# Shaping a minibinder for a UPF0102 protein

The target is EPN37_09795, a UPF0102 protein from a Chitinophagaceae bacterium. Its binding site combines one face of a helix with nearby loops, including a lysine-rich one.

Target sequence: MARHNDIGKVGEEIAAKHLQDKGFKILSRNWRIEKWEVDIIAEDNEERIFVEVKTRFSEDYGNPADAVTKKKQRYLISAANLYANQNNYEGKMRFDVVCVYLEKGKKAIVEHIEEAFY

Starting binder, 69 residues: QSESRLLQYAKQMKYPEIAEEAYYYLIDQLAKGLSVEEAIEAVEEKFRLSKLDLGEFADAVQYFIFDAQ

Predicted complex (target, then binder):
């Protein structure tokens, strides 16, 4: 349903701002090749960081360790390898998850899980 | 393409450049941990002397973040 895509895009903007405020350089947003998609590609120091953004709304917080399925993890690793090949990137790659929680009447929460999977 | 519908709406308001500035200010406040309601209040204070229709903007934020879901 198109509804989750709209709030997800607001969540991605919040995540990107959070990363910028932490000093990350945003290299790409919504990077896509064929069926592969990466929400945010960033750089911090000497690492290329591939970020999956999850936006949650009006529900209890889930376990952060369950934010990205094993299947999605394999897809993101594949996407990162395609990115690296296309850009001749041979440096370190890292996979992060940013969870954005937007609930009516509550503070917005940005939870950044560094090196969420490998 | 990857713009939120809230941003698209802001670009259609009477003073789109001001509305777009207000949108990114809203995002900044949310990224700092304000609630949506608090972030709206921050926008209203920052843009209070501008030509931005504050009521329309606030209503749009509430609609696109909470009600259109």
């Amino acid at each position: 349903m198109a509804r989750h895509n709209d709030i997800g895009k607001v969540g991605e903007e919040i995540a990107a701002k959070h990363l910028q405020d932490k000093g990350f350089k945003i290299l790409s947003r919504n990077w896509r090749i064929e069926k592969w998609e990466v929400d945010i590609i960033a750089e911090d120091n000497e690492e290329r960081i591939f970020v999956e953004v999850k936006t949650r709304f009006s529900e209890d917080y889930g376990n952060p360790a369950d934010a990205v399925t094993k299947k999605k993890q394999r897809y993101l690793i594949s996407a990162a390898n395609l990115y690296a090949n296309q850009n001749n990137y041979e440096g370190k790659m890292r996979f992060d998850v940013v969870c954005v929680y937007l609930e009516k009447g509550k503070k917005a929460i940005v939870e950044h899980i560094e090196e969420a999977f490998y | 393409q990857s713009e939120s519908r809230l941003l698209q709406y802001a670009k259609q308001m009477k003073y789109p450049e001001i509305a777009e500035e207000a949108y990114y200010y809203l995002i900044d406040q949310l990224a700092k941990g304000l609630s949506v309601e608090e972030a709206i209040e921050a926008v209203e204070e920052k843009f209070r002397l501008s030509k931005l229709d504050l009521g329309e903007f606030a209503d749009a934020v509430q609609y696109f973040i909470f009600d259109a879901q």

Every structure, gain, loss and tie here is a computational estimate, not a measurement. Each round makes swaps in the parent sequence, the best binder so far. Residues are the binder's unless marked as the target's.

## Round 1

Does binding rise after Asp28 to Ser?

Result: Yes, predicted binding rises. Asp28, in helix 2, forms a salt bridge with target Lys17; serine gives it up but still rests against the lysine. An exposed salt bridge may barely repay the cost of shedding water. Ser28 joins the parent sequence.

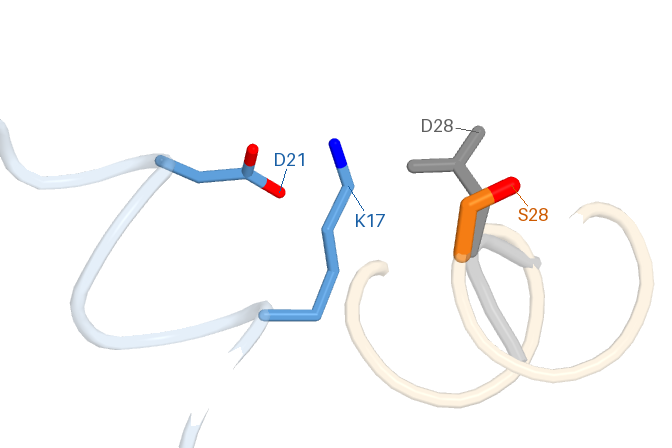
Asp28 to Ser beside target Lys17 and Asp21, with the old side chain gray, the new orange and target residues blue. Here and below, any dashes link polar atoms that lie close in one sampled model; a bond that most other predictions lack is treated as absent in the text.

## Round 2

Would ordering Arg5 to Gln, Leu6 to Glu and Leu30 to Ile give me a better binder?

Result: No, a much worse one is predicted. In the parent, Arg5 hydrogen-bonds through backbone with target Asp6, Leu6 grazes that aspartate, and Leu30 meets target Ile14. The variant has no reliable placement, though trading positive charge for negative near an aspartate plausibly hurts.

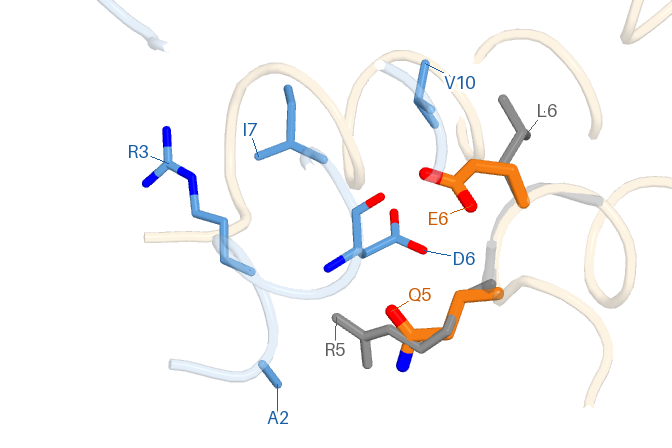
Arg5 to Gln and Leu6 to Glu, overlaid on the parent's pose near target Arg3, Asp6 and Ile7.

## Round 3

Should I expect Leu30 to Val and Ala68 to Leu to leave binding intact, or change it?

Result: Change it, much for the worse, in the prediction. Valine still reaches target Ile14, while position 68 loses its faint touch on target Arg3. These contacts hardly explain such a drop.

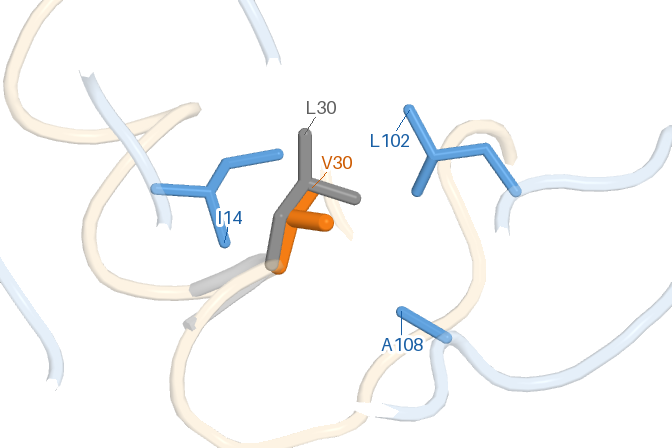
Leu30 to Val with target Ile14, Leu102 and Ala108.

## Round 4

Is binding lower or higher after Gln62 to Met?

Result: Neither; predicted binding is essentially the same. Gln62, in helix 4, only brushes target Lys104, whereas methionine lies against it. Extra contact with a flexible lysine apparently buys little, and Gln62 stays.

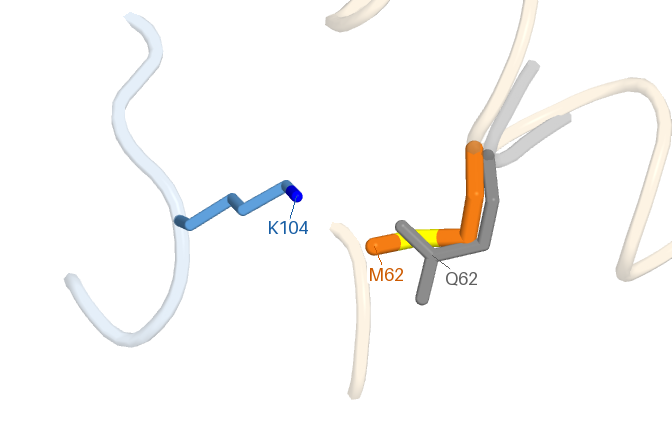
Gln62 to Met beside target Lys104.

## Round 5

What do Arg5 to Ile, Ile27 to Ala and Phe66 to Trp do to binding?

Result: Predicted binding becomes much weaker. The swaps disturb Arg5 at target Asp6, Ile27 at target Glu13 and Ile14, and Phe66 at target Glu103 and Lys104. No dependable pose emerges, and any of them could be responsible.

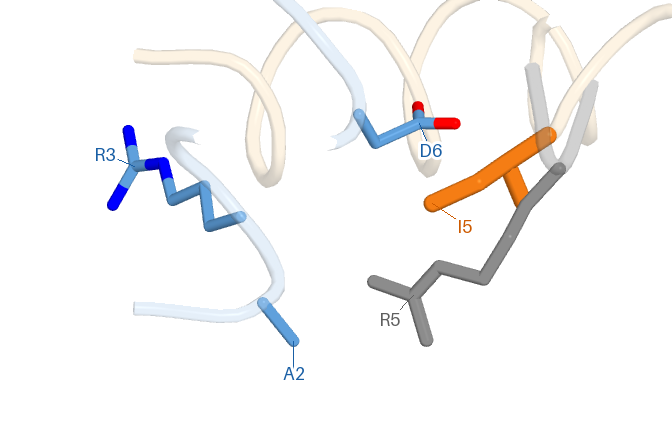
Arg5 to Ile, overlaid on the parent's pose near target Ala2, Arg3 and Asp6.

## Round 6

Would Leu30 to Gln, Val36 to Ile and Ala68 to Val be a step backward?

Result: Yes, predicted binding worsens sharply. Val36 and Ala68 only skim target Lys106 and Arg3, respectively. The variant's pose is uncertain, but a polar glutamine seems a poor partner for greasy target Ile14.

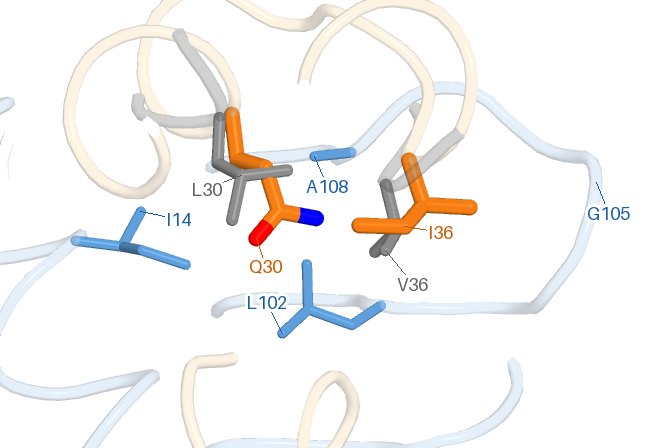
Leu30 to Gln and Val36 to Ile, overlaid on the parent's pose near target Ile14, Leu102 and Ala108.

## Round 7

Does binding rise after Ser2 to Gln, Glu3 to Ile and Val36 to Ile?

Result: No, predicted binding falls steeply. In the parent, Ser2 sits against target Asn30, while Glu3 and Val36 graze target Lys9 and Lys106. Without a trustworthy new pose, the cause stays open.

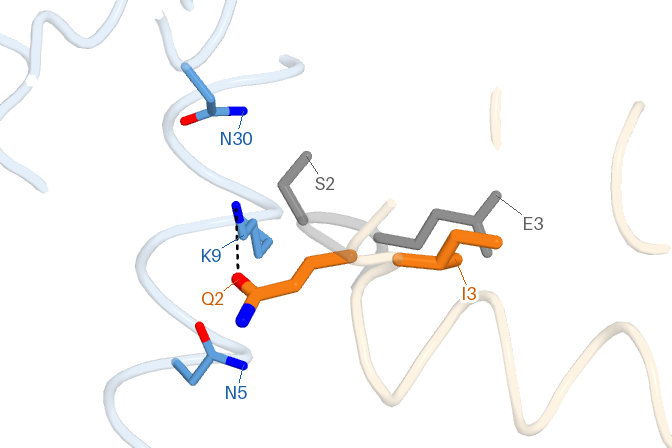
Ser2 to Gln and Glu3 to Ile near target Asn5, Lys9 and Asn30.

## Round 8

Would ordering Ser2 to Asp, Phe66 to Trp and Ala68 to Trp give me a better binder?

Result: No, the model expects a far worse one. Position 2 lets go of target Asn30, Trp66 keeps target Lys104 but loses Glu103, and Trp68 finds no lasting partner. The added bulk brings no evident grip.

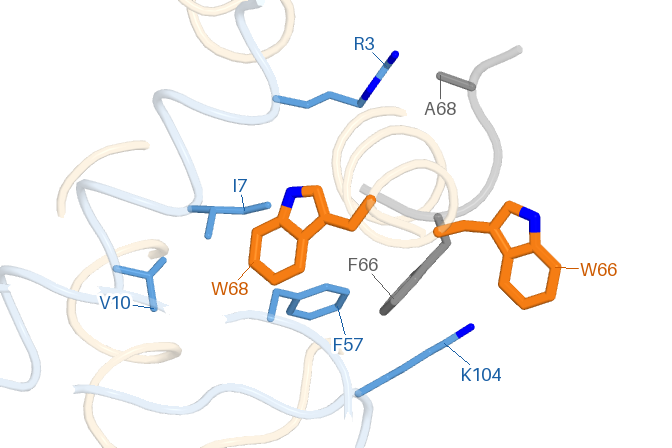
Phe66 to Trp and Ala68 to Trp near target Arg3, Phe57 and Lys104, with the old binder overlaid on the new pose.

## Round 9

Should I expect Leu30 to Val and Ser35 to Thr to preserve binding, or change it?

Result: Change it, with a large predicted loss. Val30 retains target Ile14, and Thr35 presses more closely on target Lys106 and Lys107. However, Glu38 loses its salt bridge to target Lys107, which may contribute.

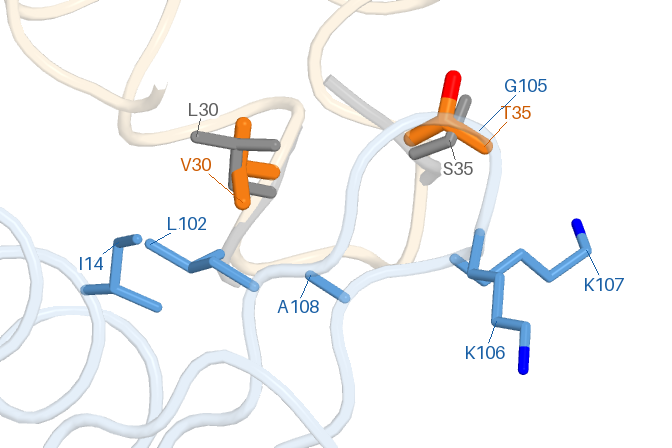
Ser35 to Thr and Leu30 to Val with target Ile14, Lys106 and Lys107.

## Round 10

Is binding lower or higher after Phe66 to Glu?

Result: Far lower, computationally, with no convincing pose. This lone swap removes the ring lying against target Glu103 and Lys104. Their hydrocarbon stems probably suit a flat, nonpolar partner, and target Glu103 may repel the new charge.

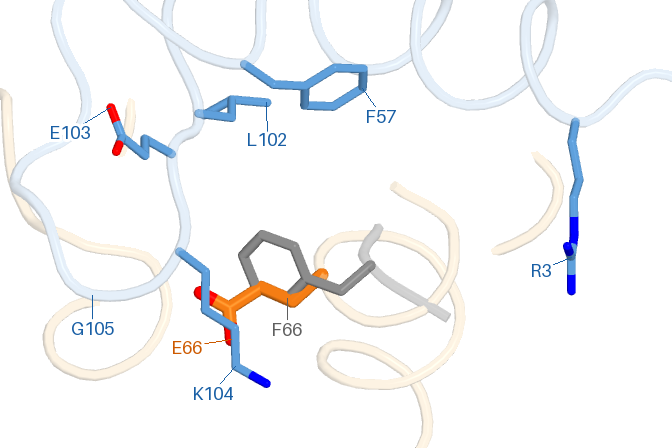
Phe66 to Glu near target Phe57, Glu103 and Lys104.

## Round 11

What follows for binding from Ser2 to Trp and Gln69 to Asn?

Result: Modelled binding becomes far weaker. Ser2 adjoins target Asn30, and Gln69, at the opposite end, just reaches target Arg3. Tryptophan may be too bulky, but the variant cannot be placed reliably.

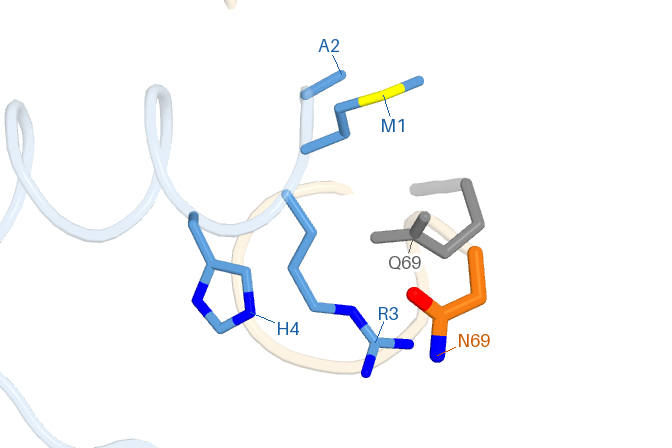
Gln69 to Asn near target Met1, Arg3 and His4.

## Round 12

Would Leu30 to Met and Phe66 to Leu be a step backward?

Result: Yes, a large predicted one. Met30 keeps target Ile14 and Ile65 gains target Val10, but Leu66 holds target Lys104 without Glu103, as tryptophan did. Shape may matter as much as greasiness.

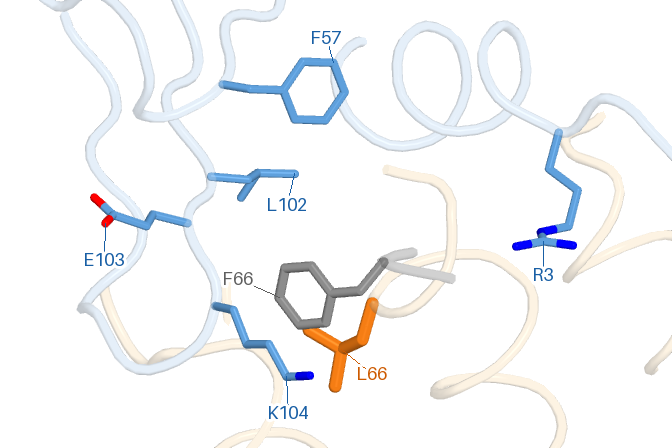
Phe66 to Leu near target Phe57, Glu103 and Lys104.

## Round 13

Does binding rise after Glu37 to Tyr?

Result: No, predicted binding drops sharply. Glu37, in helix 3, hydrogen-bonds to the backbone of target Gly105; tyrosine merely leans on that glycine. Gln69 gains contact with target Phe57, yet the lost bond seems to count for more.

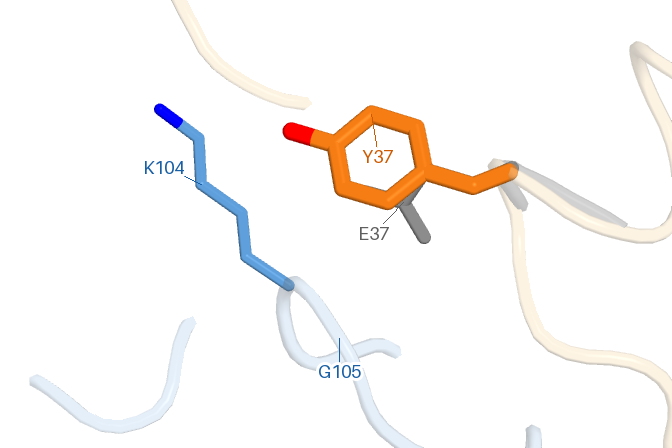
Glu37 to Tyr beside target Lys104 and Gly105.

## Round 14

Would ordering Gln1 to Ser and Ser2 to Asn give me a better binder?

Result: Yes, a better one is predicted. The parent's Gln1 scarcely reaches target Lys9, whereas Ser1 makes a backbone hydrogen bond with it. Asn2 keeps the contact with target Asn30. The pair may seat the tip more firmly, and both swaps carry forward.

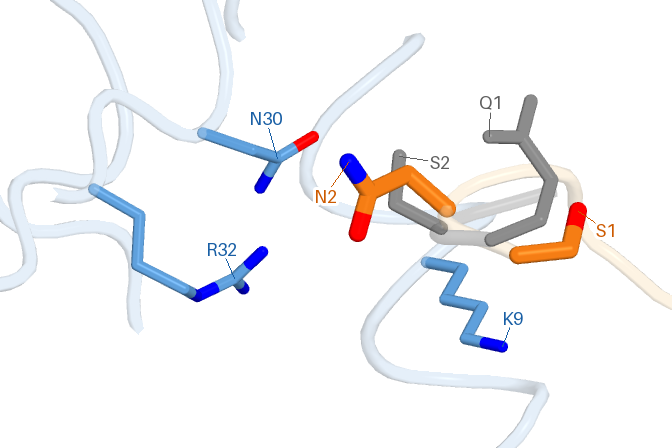
Gln1 to Ser and Ser2 to Asn with target Lys9, Asn30 and Arg32.

## Round 15

Should I expect Asp67 to Glu to leave binding intact, or change it?

Result: Leave it about intact, by prediction. Neither acid makes sustained contact with the target from helix 4, and the charge is conserved. The parent keeps Asp67.

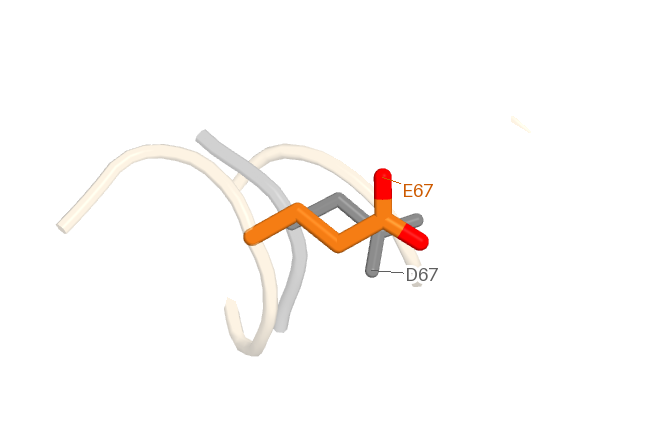
Asp67 to Glu, with no target residue close enough to draw.

## Round 16

Is binding lower or higher after Ala19 to Gly, Glu21 to Gln and Gln29 to Leu?

Result: Predicted binding is higher. None of these helix 2 positions steadily touches the target, before or after, but Leu30 now also meets target Ala108. The effect is presumably indirect, perhaps a shift in the helix. All three swaps are kept.

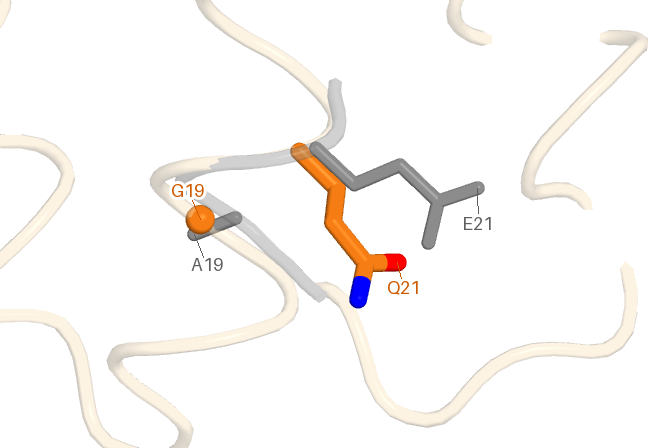
Ala19 to Gly and Glu21 to Gln, with no target residue close enough to draw.

## Round 17

What consequence do Tyr23 to His and Val36 to Gly have for binding?

Result: Computed binding becomes much weaker. Tyr23 lies against target Glu13; histidine hydrogen-bonds to it instead, as does Ser4. Position 36 still grazes target Lys106, but Glu38 no longer nestles against target Lys107. Lost packing, or glycine loosening helix 3, may outweigh the new bonds.

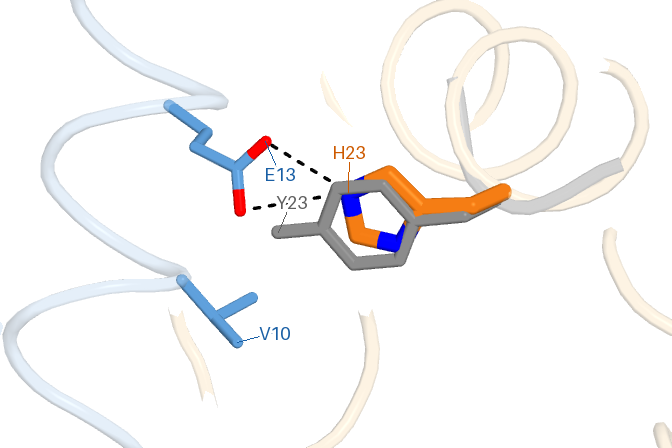
Tyr23 to His beside target Val10 and Glu13.

## What this target wants

The best design combines the swaps of rounds 1, 14 and 16. Its interface is modelled confidently, and its predicted binding is far better than at the start.

Final sequence: SNESRLLQYAKQMKYPEIGEQAYYYLISLLAKGLSVEEAIEAVEEKFRLSKLDLGEFADAVQYFIFDAQ

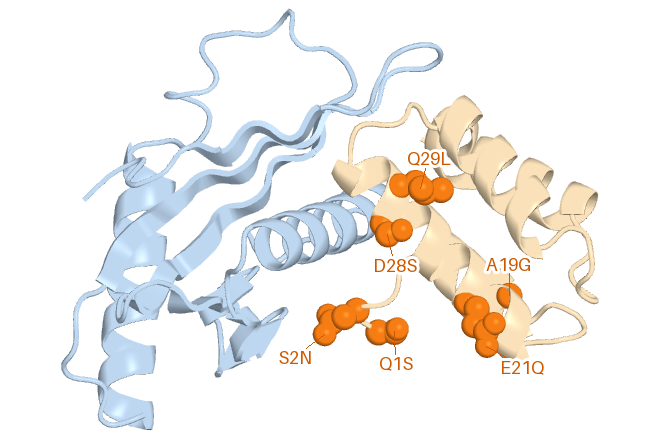
The final complex, target pale blue and binder pale orange, with side chains that differ from the start as orange spheres.

Along the target's helix, the predictions favor a largely nonpolar face: Tyr23 on target Glu13, Ile27 and Leu30 on target Ile14, and Ile65 on target Ile7. Opposite target Lys17, neutral Ser28 beats aspartate. The binder's tip suits polar residues, with Ser1 at target Lys9, Asn2 at target Asn30, and Arg5 forming a salt bridge with target Asp6.

At the lysine-rich loop, they favor Phe66's ring across target Glu103 and Lys104, Glu37 bonding to target Gly105, and Glu38 pairing with target Lys107. Leu34 adds a backbone hydrogen bond to target Ala108.

The clearest swaps to avoid are Phe66 to Glu and Glu37 to Tyr, each costly alone. Every variant replacing Leu30, Arg5, Val36 or Ala68 also fares badly, though always alongside other swaps. Extra contacts alone do not guarantee stronger predicted binding.